# Shaping a minibinder for biotin carboxyl carrier protein

The target is the biotin carboxyl carrier protein of acetyl-CoA carboxylase from Fusobacteriaceae, possibly only part of it: MKIDIKTIKELSENIEKYGLEEITLESEGTKISLKKEVEKTIPTEIMVEPRVATKTSKKTTKTKAVETKEKNYNSIKSPMVGTYYGAASPDKDAFVKEGQIVEVGDILCIVEAMKLMNEVKADSRYRIVKSLLTDGRSVTKGCDLFLVEEV

The starting binder has 91 residues: QNMYGIFEFLLSQGSRKNTITFLFPKKAIIIDFEFYKDEKDEELLVLDLFLLRYYKDGGLELIKGLRAEFYSPEEAINFATKEFEKIIKEN

Backbone model:
Amino acid sequence: MKIDIKTIKELSENIEKYGLEEITLESEGTKISLKKEVEKTIPTEIMVEPRVATKTSKKTTKTKAVETKEKNYNSIKSPMVGTYYGAASPDKDAFVKEGQIVEVGDILCIVEAMKLMNEVKADSRYRIVKSLLTDGRSVTKGCDLFLVEEV
Amino acid sequence: QNMYGIFEFLLSQGSRKNTITFLFPKKAIIIDFEFYKDEKDEELLVLDLFLLRYYKDGGLELIKGLRAEFYSPEEAINFATKEFEKIIKEN
């Protein structure tokens, strides 16, 4: 992800305008964050940017009005107070990824309490819509861990 | 001076999945833009918007979720801008 000075300025202006603490942009594994408390924005080097005019998005001009659908996602909640871990160890891949379909009994994460590792498992066949926490975060009983949809 | 340019920049990266997260003191707005090919091999852009309540003691709680589909990135950006402003106005 290449970022220019114009975009950095726009992000900074929006942080001030809306009272944000942080804006994060993520594009396939590349991540840029701007925080309110940082007095210097990250001035990435000025790159030869692809001109917007070279990227054509000329597709069918027929625009279909697709109505918005409110989604009532199910959530997977923590069974107890503890510490969230999305993988069996720091060296291992996460148990699940966003977009993944999980089956009944699949391990989704670990909630560690009092040095005991409690596996949180799927109780139905789900698609993982959003993984809400990062490793090492504290959770309370009933805290949402994942947003899911039944498949 | 609106969010349009930021969304346009995010979507110009050529990636299949793009996410922007707006973190406030007590809430977060997450907008996912994901490109798919439909059955006629036309590019479909799926937008998911999540409004979350942020607790300093731990965890996030989903307040609102929206999913919308667009065949035009411009329409998706306009929709995202409008929904963002709507949520902000409710504060």

The binder's helices rest against the target's N-terminal region. Its strand 1 pairs with target residues E21 to E28, its strand 4 pairs with target K69 and K71, and its sheet meets target Y73, K130 and L147. Every structure and binding outcome here is computed, not measured.

Each variant carries substitutions in the binder and is compared with the incumbent, the best design so far.

## Helix 1 and the sheet

Would the binder bind better or worse after L10F, L52D, L62S and E69D? Worse, by prediction, so the start remains the incumbent. In helix 1, F10 reaches beyond target L25 to M1 and E26, but binder F9 loses its packing on M1 and L25. Binder D52 gains a salt bridge to target K130, while the small S62 gives up target Y73. Crowding in the helix and thinner packing in the sheet are both plausible costs.

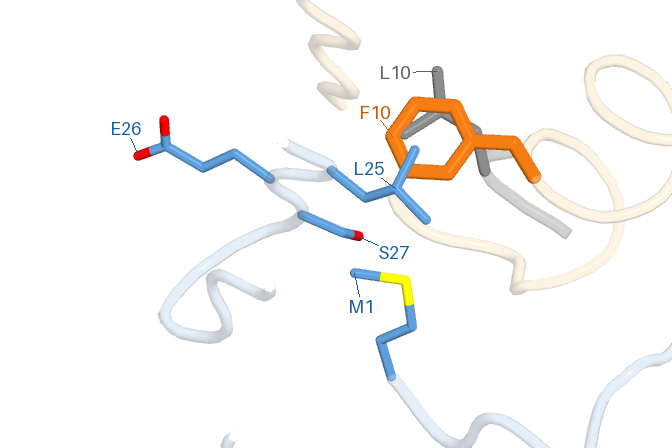
L10F near target M1, L25, E26 and S27, with the old side chain gray, the new one orange and target residues blue. Throughout, dashed lines are the polar contacts of just the one model drawn; only those that persist from model to model count as bonds in the text.

Does the D32Q, G59N variant represent an improvement in binding? No, a predicted regression. In strand 4, N59 adds hydrogen bonds to target T140 and C143. In strand 2, however, neutral Q32 cannot keep the salt bridge to target K130, which may matter more.

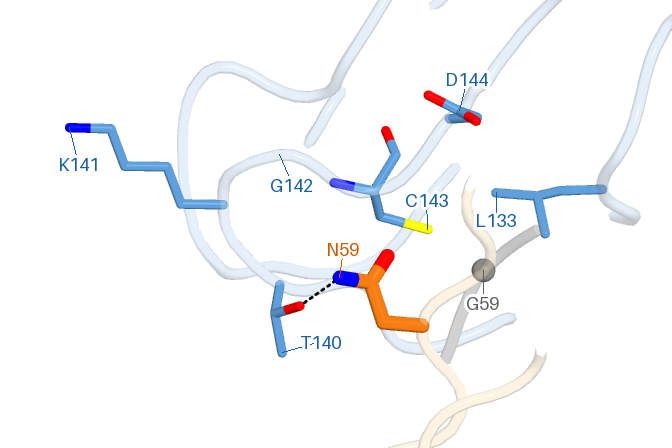
G59N beside target L133 and T140 to D144.

Would you expect Q1D and L10F to destabilise the complex? Yes, it is likely destabilised. Binder D1 loses the backbone hydrogen bond to target K17. F10 again spreads onto target M1 and E26 while F9 loses M1 and L25, a repeat that suggests the neighbouring rings compete for one surface.

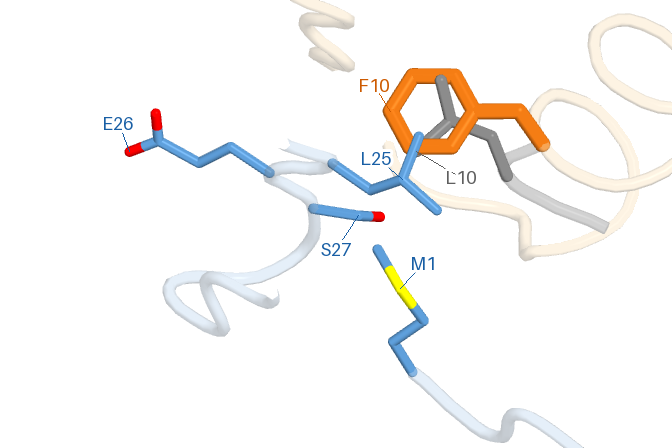
L10F with target M1, L25, E26 and S27.

Suppose someone swapped in G14R, R16L, I30E and G59S. Would that be an upgrade? No, a predicted downgrade. Binder R14 finds no lasting partner, and L16 loses a backbone hydrogen bond to target E28. E30 forms a salt bridge with target K130, but binder D32 loses its own, so the new acid seems merely to replace the old one.

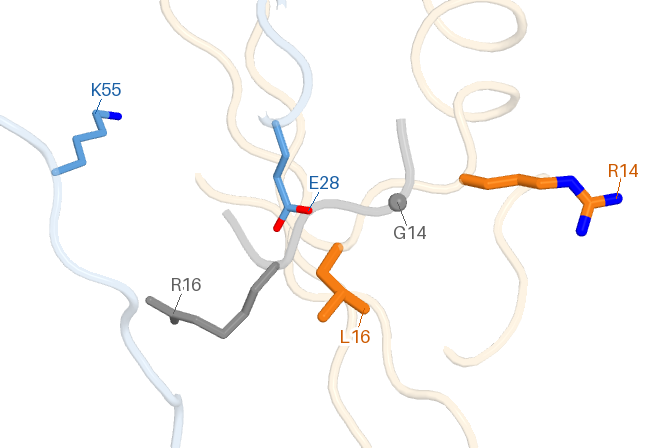
G14R and R16L with target E28 and K55.

## Around strand 1

Would binding be better or worse after S15L, L23E, F24W and L52A? Neither, it is predicted to be similar, and the incumbent stays. Binder L15 loses a hydrogen bond to target S27, while W24 gains one to the backbone of target Y18. E23 puts a negative charge beside target E22 but keeps the strand pairing. Gains and losses may cancel.

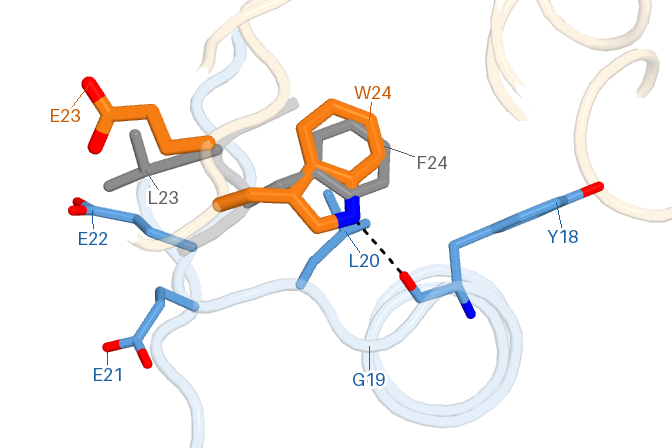
L23E and F24W beside target Y18 to E22.

Does combining K17Y, T21Q, L23K and I88H improve binding? No, the modelled binding is neither better nor worse, so none is kept. Binder Y17 trades a salt bridge to target E98 for packing on E28, and H88 still rests on target Y18. All three strand 1 positions retain their backbone hydrogen bonds, which may explain the tolerance.

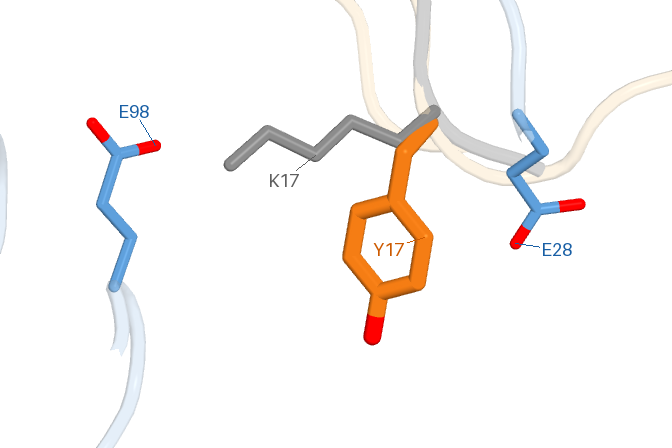
K17Y with target E28 and E98.

Would you expect Y54R and L66I to destabilise the complex? No, it is likely stabilised, and this variant becomes the incumbent. In strand 3, binder Y54 only grazed target R137, whereas the long, positive R54 forms a salt bridge with target E21. Position 66 makes little contact either way. The new charge pair is the likelier cause, though it is not tested alone.

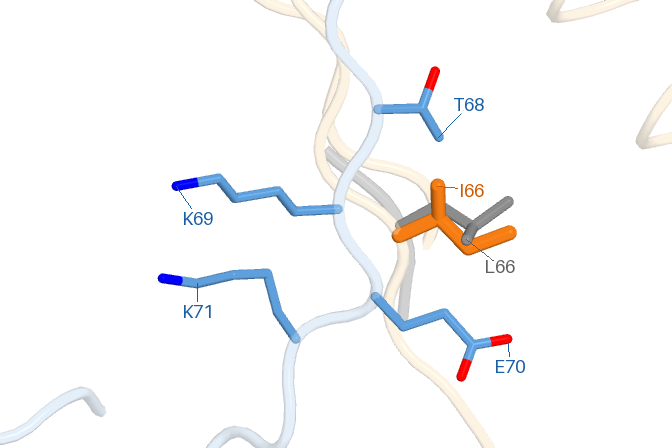
L66I beside target T68 to K71.

Suppose F22V, L23K, F24M and A68G were swapped in. Would that be an upgrade? Yes, a predicted upgrade, and all four carry forward. Binder K23 forms a salt bridge with target E22. The slimmer V22 and M24 both still pack on target L20, and binder N2 and M3 gain backbone hydrogen bonds to target N14. Removing two rings may let helix 1 settle differently.

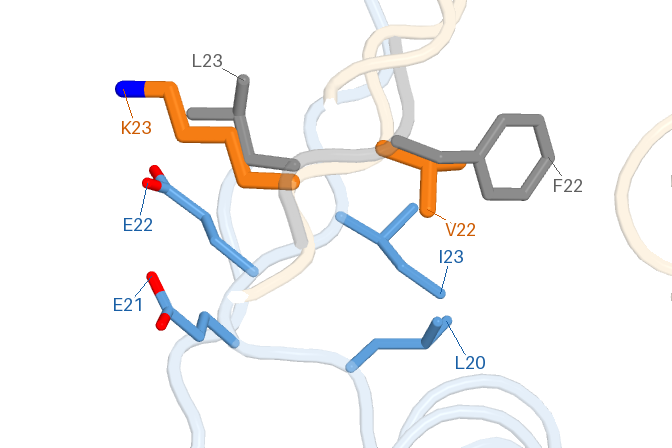
L23K and F22V beside target L20 to I23.

Would the binder bind better or worse after M3W, V22E, D38Y and L52I? Far worse, the prediction says, and the incumbent stands. No reliable bound arrangement emerges, so only the old contacts offer clues. Binder M3 lay against target N14 and I23, where tryptophan may not fit. V22 touched target L20, a poor neighbour for a charge, and D38 had a salt bridge to target K64 that tyrosine cannot make.

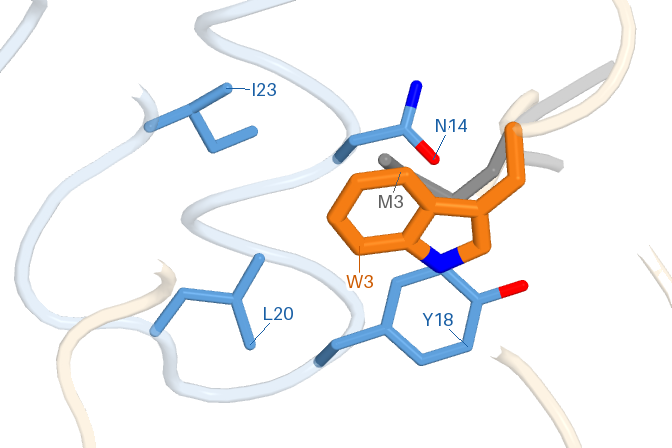
M3W, laid onto the earlier design's pose, with target N14, Y18, L20 and I23.

## Strand 4 and the flanking contacts

Does the E8W, E42A, E61Y, F70V variant improve binding? No, it is a computed regression. Binder Y61 gains packing on target G142 and C143, and V70 still touches target V66. But W8 finds no stable contact, and A42 gives up a salt bridge to target K62, one possible cost among several.

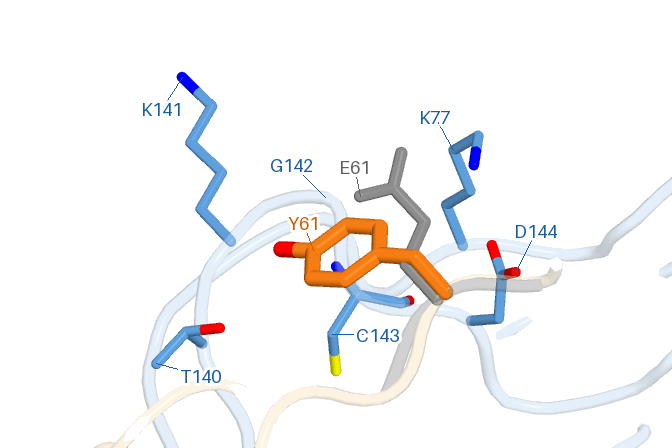
E61Y with target K77 and T140 to D144.

Would you expect E8D, L10K, F70L and Y71H to destabilise the complex? Yes, the prediction is a large destabilisation. Binder H71 loses the tyrosine's hydrogen bond and packing with target K64. K10 brings a charge into helix 1, where M3 and I6 lose contacts with target I23 and E10. L10 itself had only brushed the target, so its role may be to support the helix.

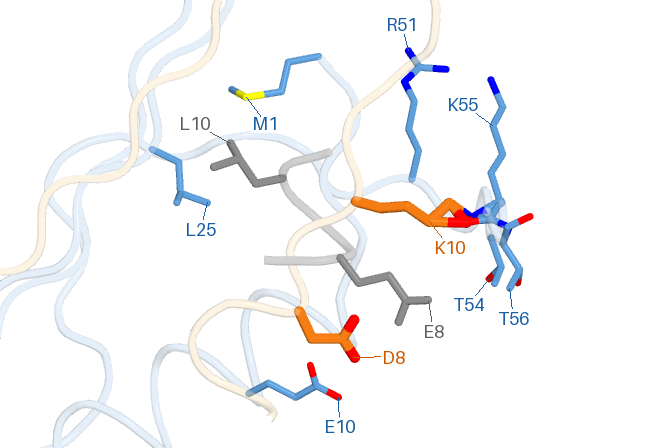
L10K and E8D with target M1, E10, L25, R51 and T54 to T56.

Suppose someone introduced K23L, E61K, G65A and E69Y. Would that be an upgrade? Yes, a modelled upgrade and a new incumbent. Binder A65 keeps its backbone pairing with target K71 and adds packing on Y73, perhaps by filling a small gap. K61 removes an acid near target D144, and Y69 keeps its pairing with target E67. L23 gives up the salt bridge to target E22, so that bridge appears dispensable.

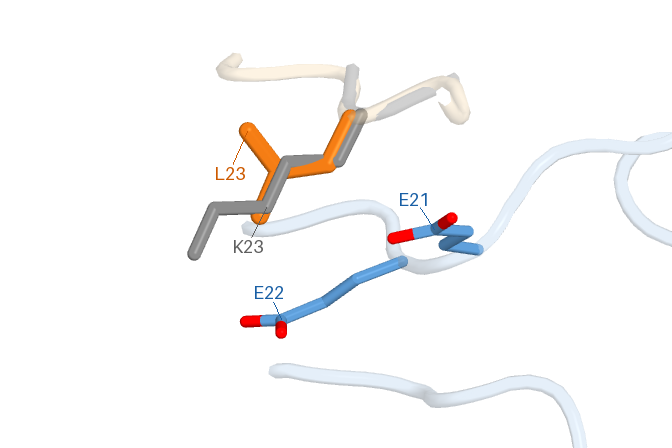
K23L with target E21 and E22.

Would binding be better or worse after T21F and E34N? Better, as computed, and both are kept. Binder F21 preserves the backbone pairing with target T24 and lays its ring across E22 and T24. Elsewhere, binder Y55 and G58 engage target T140. Position 34 has no lasting target contact before or after, so the ring is the more plausible contributor.

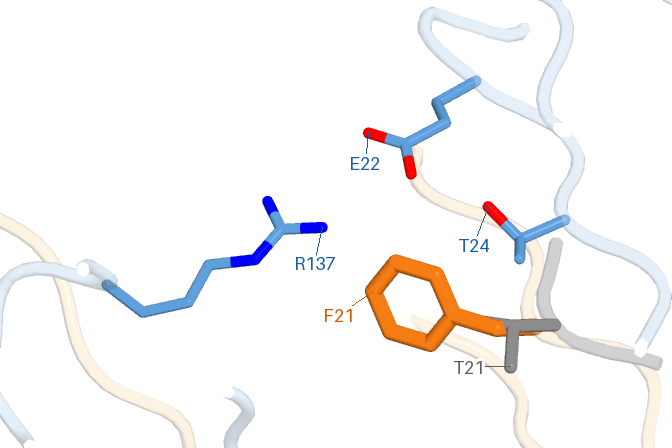
T21F with target E22, T24 and R137.

Does the L62M, A65F variant represent an improvement? No, a large predicted regression, and it is dropped. Binder M62 keeps the leucine's contacts and adds target Y73. F65, however, loses both the backbone pairing with target K71 and the packing on Y73, and binder Y55 and G58 let go of target T140. A site that accommodates alanine probably lacks room for a ring.

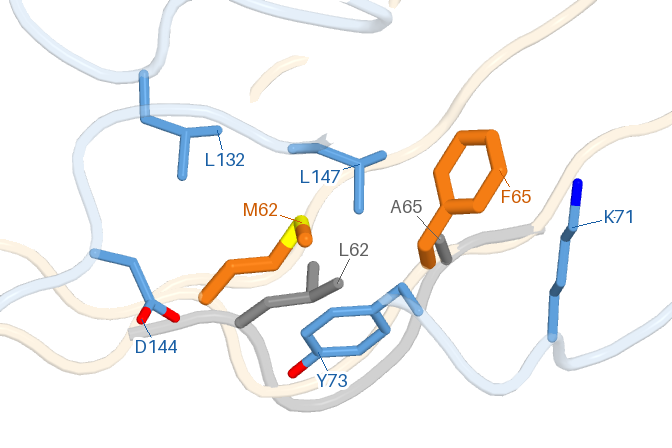
L62M and A65F with target K71, Y73, L132, D144 and L147.

Would you expect Q1D and K86R to destabilise the complex? No, stability likely stays the same, and the incumbent remains. Binder D1 loses contact with target E10 and E13 but keeps the backbone hydrogen bond to K17. Position 86 stays clear of the target. This tolerance points to L10F in the earlier Q1D, L10F variant, although the background has since changed.

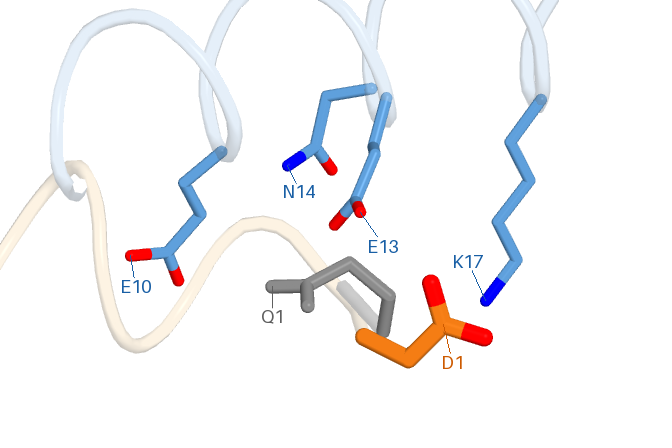
Q1D with target E10, E13, N14 and K17.

## What the target wants

The best design carries Y54R, L66I, F22V, F24M, A68G, E61K, G65A, E69Y, T21F and E34N, with leucine restored at position 23. It is predicted to bind far better than the start, with a confidently modelled interface: QNMYGIFEFLLSQGSRKNTIFVLMPKKAIIIDFNFYKDEKDEELLVLDLFLLRRYKDGGLKLIKAIRGYFYSPEEAINFATKEFEKIIKEN

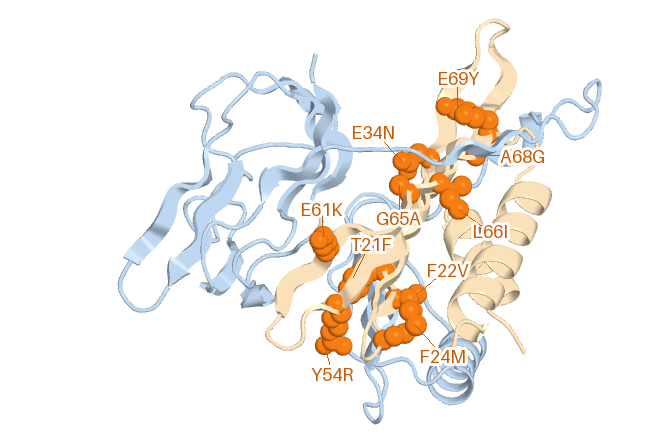
The final complex, with the target pale blue, the binder pale orange and side chains that differ from the start as orange spheres.

The predictions favor a binder that pairs backbones along strands 1 and 4 and packs nonpolar side chains around them. Binder M3, I6, F9 and I20 cover the patch formed by target L11, I23 and L25. Binder F50 and L62 cover target L147, and F84 and I88 meet target Y18.

Because substitutions came in groups, individual preferences are inferences. The models favor an aromatic ring at binder position 21 over target E22 and T24, modest hydrophobic residues at 22 and 24 against target L20, and a small residue at 65 beside target Y73. They also favor an acid at 32 for target K130 and arginine at 54 for target E21. Position 23 accepts varied side chains while its backbone stays paired.

Avoid phenylalanine or lysine at binder position 10 and a bulky ring at 65. Be wary of tryptophan at 3, a charge at 22, and replacing G59 or Y71. Above all, the predictions favor added contacts that leave the existing strand pairing and helix packing intact.